Engineer: A tryptophan on a strand near the C-terminus marks this site on an archaeal molybdopterin synthase catalytic subunit.

The target sequence is: MLPPGVYKKGSIDFLDIYREVITSLPREAGSVLTFIGVTKAFGLKEVKKLEMESYEELANSAIAEICKEVEEKYNVFLVRIYHLIGEFEVGEPLVFVVVVSRSRKEGLDALKEAIERYKSEPALWKKEIYLDDSYQWISHA

The starting minibinder, 65 residues long, is: MKIVLVNSKGQPVLIAYQKETGLYLVEVLKKGGSYAFYATSEELKEVIKEYKELGYKQIAKKEER

A model of the two together, with the target as the first chain:
Amino acid sequence: MLPPGVYKKGSIDFLDIYREVITSLPREAGSVLTFIGVTKAFGLKEVKKLEMESYEELANSAIAEICKEVEEKYNVFLVRIYHLIGEFEVGEPLVFVVVVSRSRKEGLDALKEAIERYKSEPALWKKEIYLDDSYQWISHA
Amino acid sequence: MKIVLVNSKGQPVLIAYQKETGLYLVEVLKKGGSYAFYATSEELKEVIKEYKELGYKQIAKKEER
């Protein structure tokens, strides 16, 4: 299974990751939860495209730490976060989060924390490019 | 232009230049308390100094051009 972290758009396939998770479940697993973040049509203004950039080493370290800490905190089998970098048109997926747990209860708690933390801790820059080709760097928070 | 500072815990401060406003977006990224603010070129020098005094080290500076 690919390590959690940042990946160039087009270098990985979220469906392949999902398939690997489903085919390797622990016998005690009762829940697989996923989240896919997609590129929105509207930010400060109507968005033409989104650019995601990273400081790869720090982003990978932060994402790995989030996955490990959330797995331990909620006693779940697996937390993985895969964040794409590159250019995205409206509607394109940019992040995949997966949680495997015994029940949906602790799985939902783990998913919520993983989502909150990947949005605010890794070294990622988000640039919104608007229809007039102006742009702004947007804070995660 | 982009600047990255990092502390001993691996928590970054990310800085990106906003060409159209002449301001820098400063993002302080940490568990449970990330926040952002804008700085002028003059203020940015002091911001970097303050984070270095808190134990951050500058590990990258990238010019856009």

Analyst: That is the target's W137, which the binder's K2, A16, Q18 and L25 surround. A second target tryptophan, W125, meets the binder's K2, V4 and L14. All structures and binding outcomes here are computed predictions, not measurements.

Engineer: Could A16V cost the binder some of its grip on the target?

Analyst: Yes, the predicted grip loosens sharply. A16, on binder strand 2, rests against the target's W137, and with valine no reliable complex emerges. The branched side chain may need more room than the ring leaves.

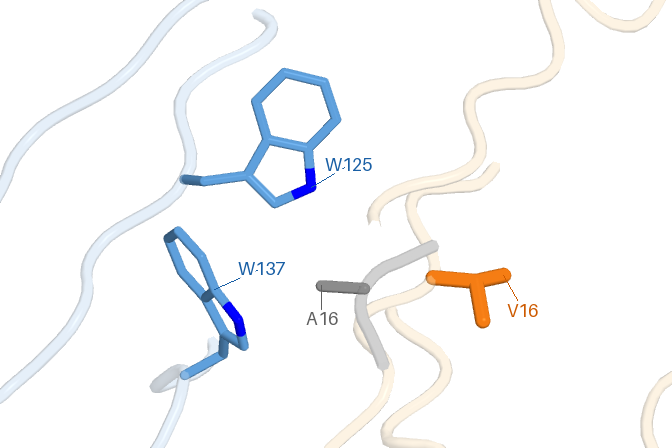
A16V overlaid on the parent pose near target W125 and W137, with the old side chain gray, the new one orange and target residues blue. In every panel, a dashed line is a polar contact in that particular model; the discussion ignores those that don't recur across predictions.

Engineer: Is the E27Q candidate predicted to strengthen or weaken binding?

Analyst: Predicted to strengthen it. On strand 3, glutamate touches the target's S139 and hydrogen bonds to its H140 backbone; glutamine bonds to its L124 backbone instead. Binder Y38 gains hydrogen bonds to target Q136 and W137, while binder P12 eases off target A123. A neutral amide may be easier to bury here than a charge. This becomes the parent sequence.

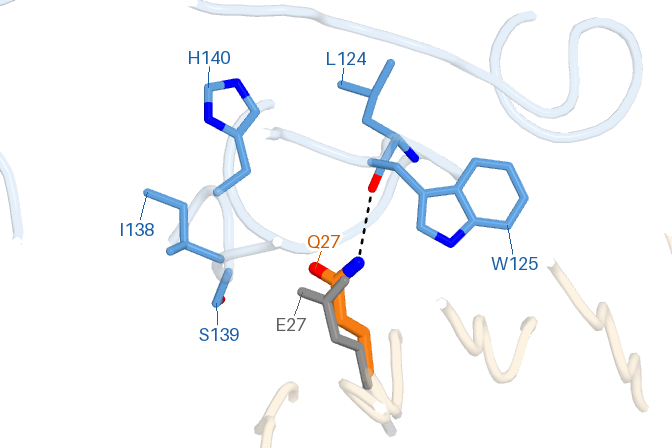
E27Q with target L124, W125, I138, S139 and H140.

Engineer: On that new parent, does A16V reduce affinity?

Analyst: Yes, predicted affinity again falls steeply. Alanine's contact with target W137 gives way to an uncertain placement, which suggests the same lack of space.

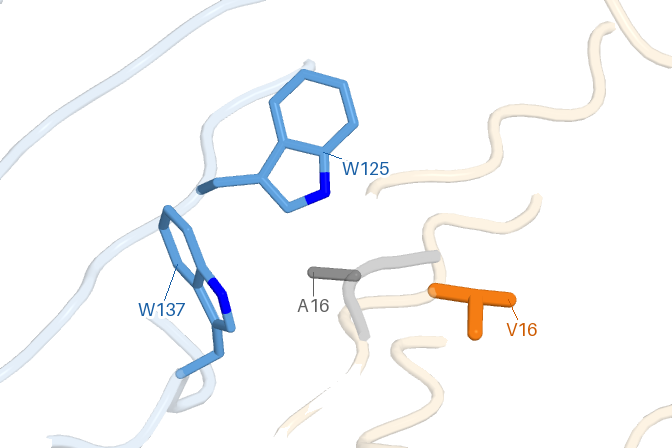
A16V overlaid on the parent pose beside target W125 and W137.

Engineer: Could I3L+I15K loosen the binder's hold?

Analyst: Yes, the modelled hold loosens greatly, leaving no dependable pose. These isoleucines, on strands 1 and 2, only graze target W125. They may support the binder's own fold, though their effects can't be separated here.

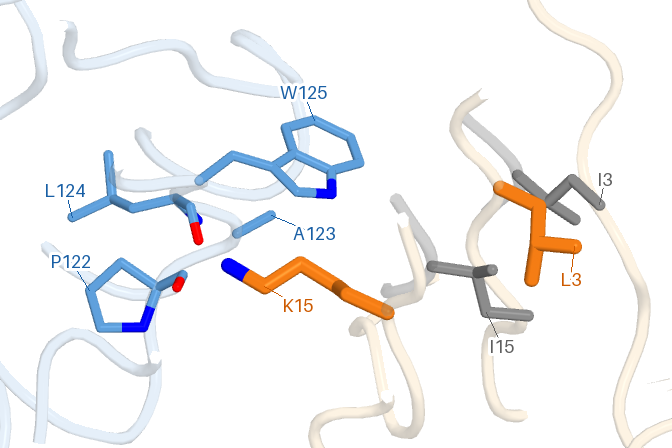
I3L+I15K overlaid on the parent pose near target P122, A123, L124 and W125.

Engineer: Is K19Q+Y38W expected to strengthen or weaken binding?

Analyst: Expected to strengthen it, and both changes join the parent sequence. Loop residue 19 goes from brushing target Y135 to bonding with it through the backbone. On strand 4, tryptophan still lies against target Q136 but gives up tyrosine's hydrogen bonds, and binder Q27 loses its bond to target L124. The new backbone bond or the broader ring may outweigh those losses.

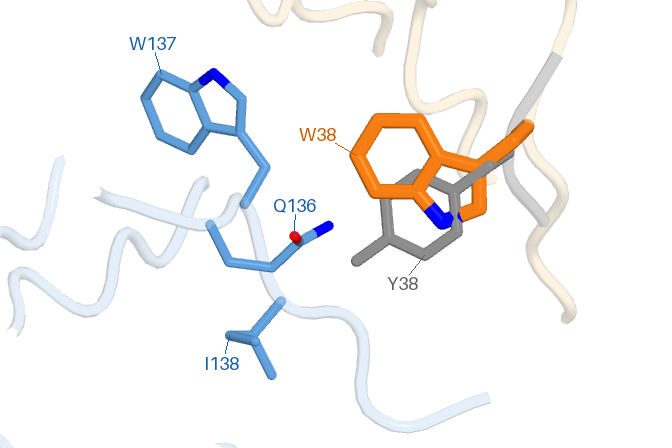
Y38W with target Q136, W137 and I138.

Engineer: Does L29H+A60D reduce the binder's affinity?

Analyst: Yes, the prediction is a large reduction. On strand 3, residue 29 trades packing against target E121 for a hydrogen bond to the target's S120 backbone. On strand 5, aspartate hardly reaches target Y55, where alanine sits snugly. Binder G32 gains a backbone bond to target E121, but binder K31 and I59 lose packing. Polar groups seem a poor exchange at one or both positions.

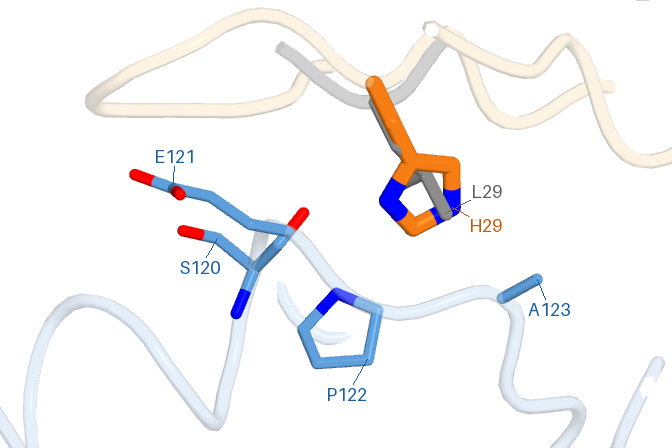
L29H with target S120, E121, P122 and A123.

Engineer: Could A60W cost the binder some grip?

Analyst: No, the predicted grip tightens. Alanine reaches only target Y55, whereas tryptophan spans the target's Y55 and W125. Covering more of this aromatic patch probably repays the lost contact between binder I59 and target L58. The parent sequence now carries W60.

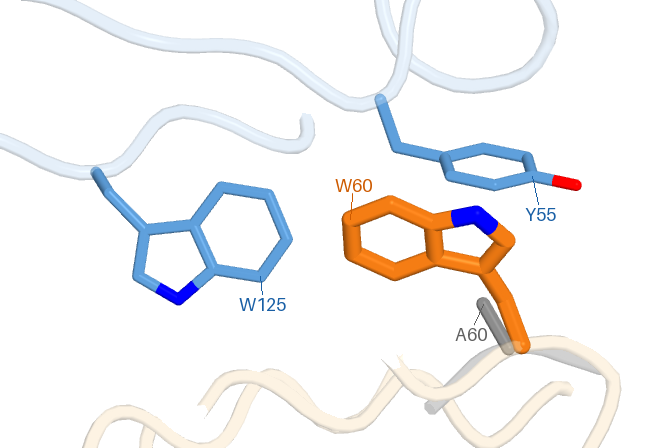
A60W with target Y55 and W125.

Engineer: Is S8P+I15V predicted to strengthen or weaken binding?

Analyst: Predicted to weaken it severely, with no settled binding mode. Loop residue S8 has no lasting target contact, and I15 only skims target W125, so the contacts don't explain the loss.

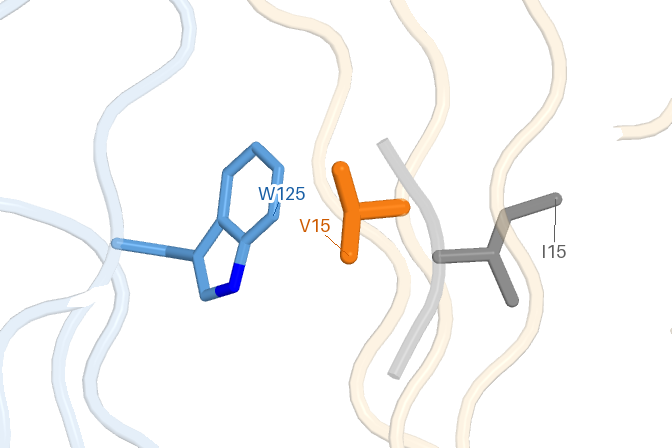
I15V, from S8P+I15V, with target W125.

Engineer: Does K2R+A36V lower affinity?

Analyst: Yes, computed affinity is much lower. On strand 1, arginine keeps lysine's salt bridge to target E53 and its contact with both target tryptophans. On strand 4, valine settles against target S139, which alanine only brushes. Binder L25 gains target I138, but binder E20 loses target S134 and Y135. That loop's release may matter, though neither change can be singled out.

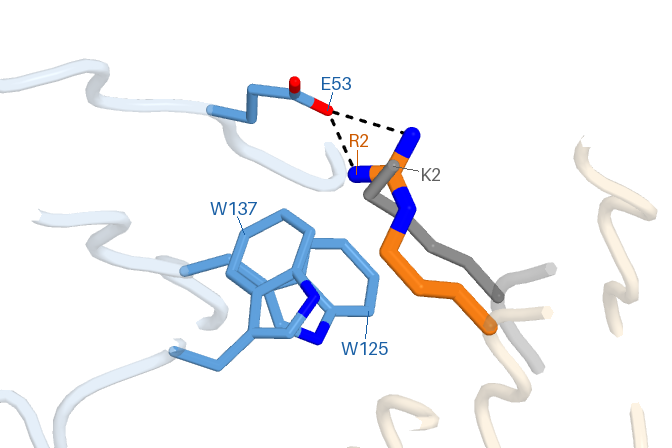
K2R with target E53, W125 and W137.

Engineer: Could P12A+W60I cost the binder some of its hold?

Analyst: Yes, much of it in the prediction. Residue 12, on strand 2, is marginal to the interface either way, but isoleucine loses tryptophan's packing on target Y55 and W125. Other contacts shift: binder K31 gains a salt bridge to target E65, and binder E20 lets go. Uncovering the aromatic patch is a plausible cause, although P12A may contribute.

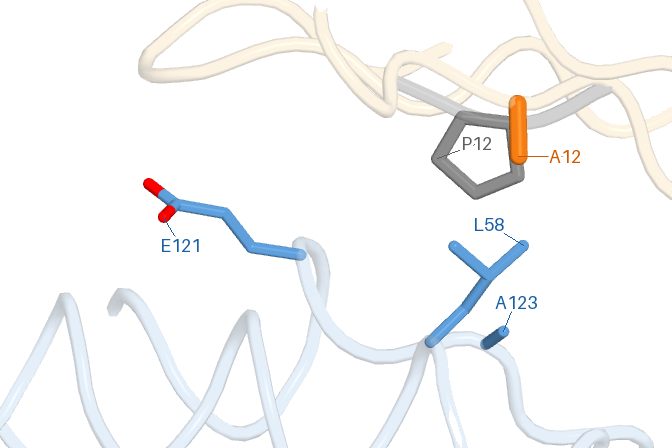
P12A with target L58, E121 and A123.

Engineer: Should A16V+L25H strengthen or weaken binding?

Analyst: It is predicted to weaken it greatly, and no trustworthy pose remains. Both original residues touch target W137, and L25, on strand 3, also meets target S139. A16V alone is similarly damaging, so this says little about histidine.

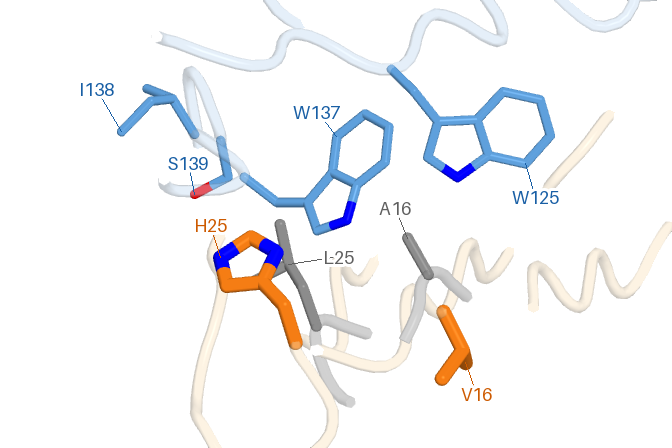
A16V+L25H overlaid on the parent pose near target W125, W137, I138 and S139.

Engineer: Does Q19Y+A36W reduce affinity for the target?

Analyst: Yes, expected affinity drops heavily, and the binder's position becomes uncertain. In the parent, Q19 bonds through its backbone to target Y135, and A36 lightly touches target S139 and A141. Either large ring might crowd this stretch of the target.

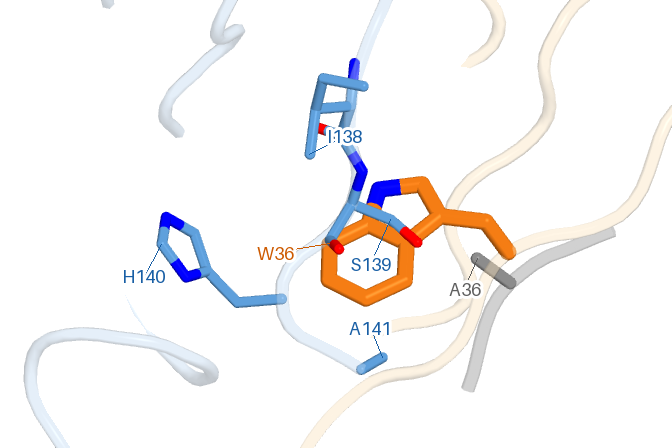
A36W overlaid on the parent pose near target I138, S139, H140 and A141.

Engineer: Could A16I+Q19Y loosen the grip?

Analyst: Yes, the modelled grip is far looser. No convincing complex remains to preserve A16's packing on target W137 or Q19's bond to target Y135. Isoleucine may crowd the tryptophan as valine seems to, but Q19Y could also be responsible.

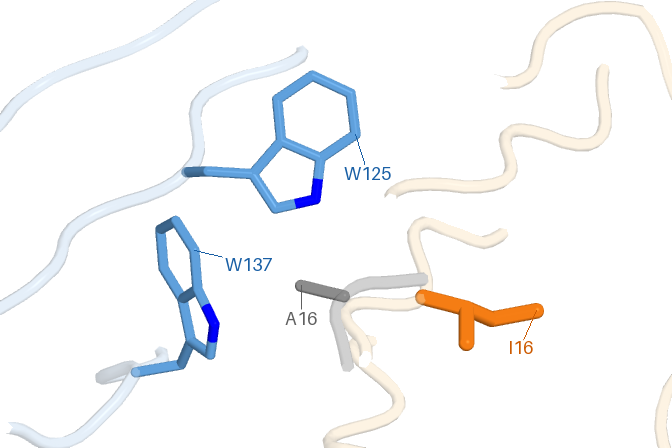
A16I overlaid on the parent pose beside target W125 and W137.

Engineer: Is E20W+K31D predicted to strengthen or weaken binding?

Analyst: Predicted to weaken it, though less drastically. Both positions are in loops. Tryptophan keeps the bond to the target's Y135 backbone and packs on that residue instead of S134, while binder Q18 loses its own bond there. K31 forms a salt bridge with target E69 and lies against target R117 and E121. Aspartate loses all that and puts a negative charge near E121, so repulsion probably contributes.

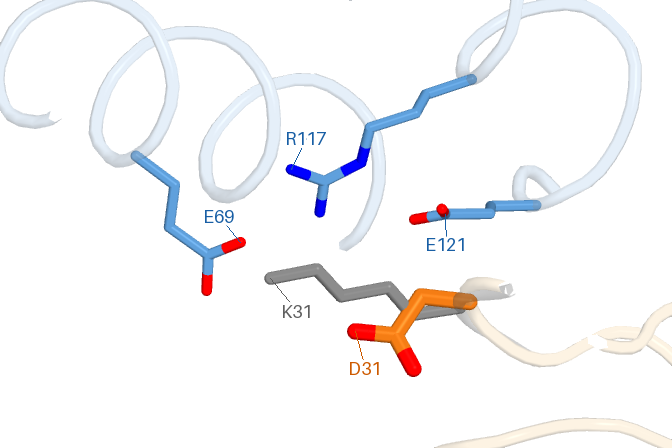
K31D with target E69, R117 and E121.

Engineer: Does I15V alone reduce affinity?

Analyst: Yes, it sharply reduces predicted affinity, with no reliable pose, so S8P isn't needed for such a loss. The faint contact between I15 and target W125 doesn't explain it. Since lysine also appears here in a poor candidate, isoleucine may be needed within the binder's fold.

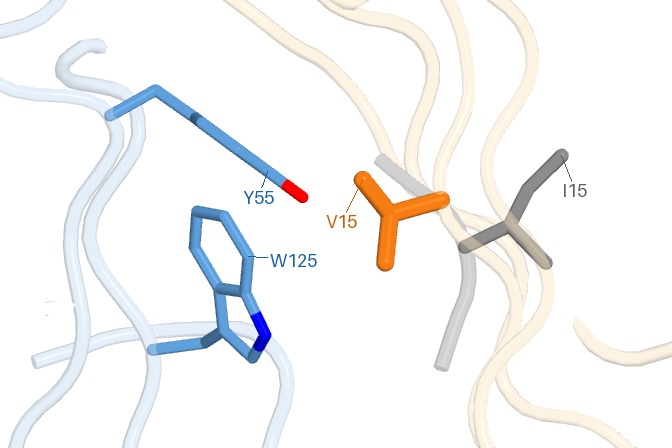
I15V with target Y55 and W125.

Engineer: Could Y17R+Y35R cost the binder some grip?

Analyst: Yes, the computed grip slackens greatly and the pose is unresolved. Y17, on strand 2, makes a backbone hydrogen bond to target W137, while Y35, on strand 4, scarcely meets target A141. Arginine could make the same backbone bond, so the loss may reflect a disturbed binder sheet.

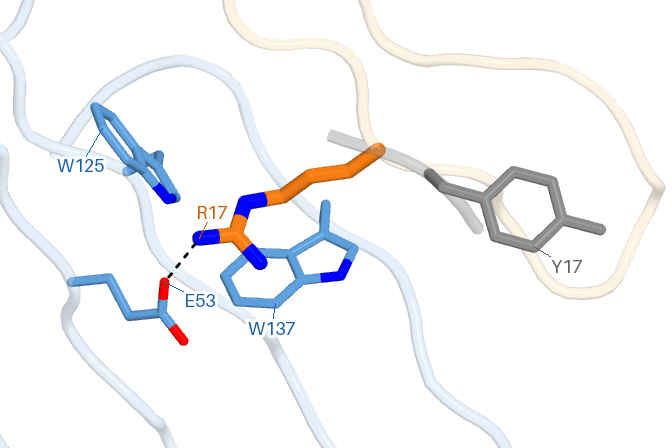
Y17R with target E53, W125 and W137.

Engineer: Is A16P expected to strengthen or weaken binding?

Analyst: Expected to weaken it substantially. Proline touches target W125 as well as W137, and binder Y17 and Q19 gain contacts with W137. However, binder K2 leaves that ring and binder Q18 loses target Y135. Proline is bulkier than alanine and lacks a backbone NH, so it may distort the strand despite the added contacts.

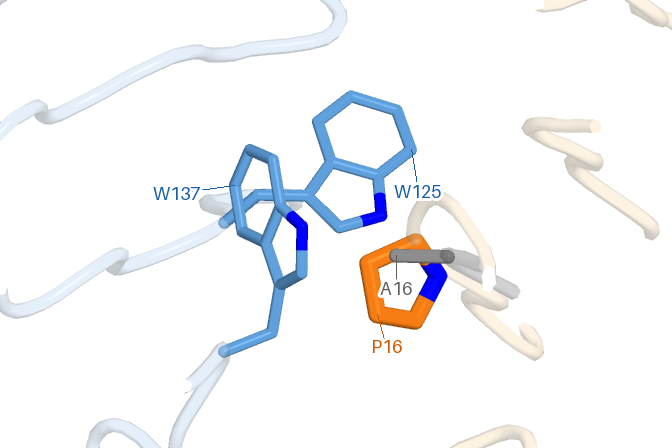
A16P with target W125 and W137.

Engineer: Does Q18D reduce the binder's affinity?

Analyst: Yes, predicted affinity falls a long way. On strand 2, glutamine hydrogen bonds to the target backbone at Y135 and W137, whereas aspartate merely rests on W137. Binder E20 and Q27 lose contacts too. Aspartate is shorter and lacks the amide donor, which probably leaves the target strand less secure.

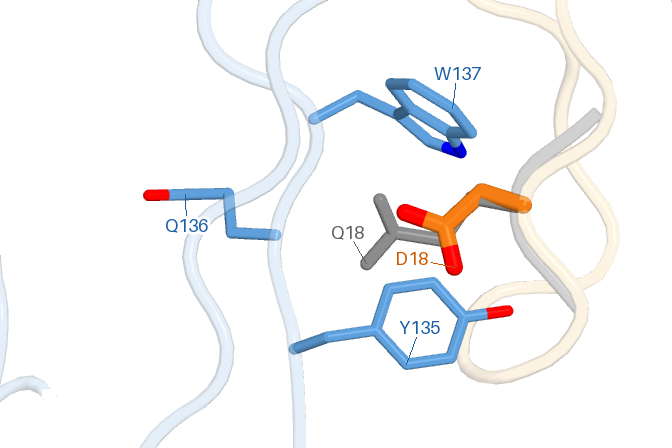
Q18D with target Y135, Q136 and W137.

Engineer: Which design comes out best overall?

Analyst: The one carrying K19Q+E27Q+Y38W+A60W. Its predicted binding is far better than the starting design's, and its interface is modelled with confidence.

Its sequence is: MKIVLVNSKGQPVLIAYQQETGLYLVQVLKKGGSYAFWATSEELKEVIKEYKELGYKQIWKKEER

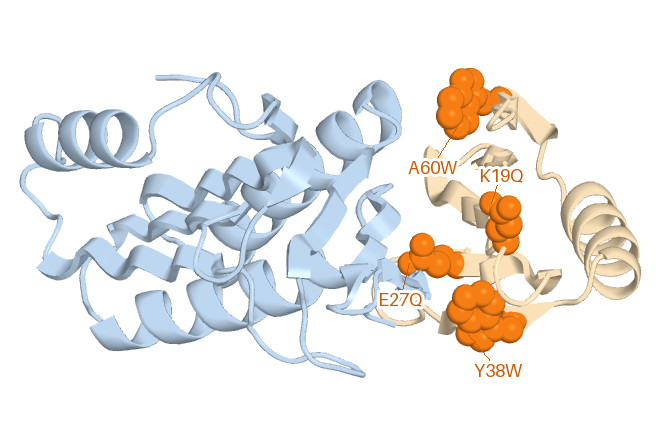
The whole final complex, with the target pale blue, the binder pale orange and side chains that differ from the start as orange spheres.

Engineer: So what does this target want from a binder?

Analyst: The predictions favor covering its aromatic residues with side chains sized to the space: tryptophan at binder position 60 across target Y55 and W125, but alanine at 16 against target W137. Binder V4, V6, L14, L25, L29 and I59 supply further nonpolar packing.

Along the target strand from S134 to W137, they favor hydrogen bonds from binder residues 17 to 20, especially glutamine at 18, with Q19 and W38 supported only as a pair. Neutral glutamine does better than glutamate at 27, and lysines at 2 and 31 complement the target's E53 and E69.

They argue against larger residues at 16, aspartate at 18 and, less certainly, acids at 31 or 60. They also favor keeping isoleucine at 15, where even a conservative change is costly although it hardly touches the target.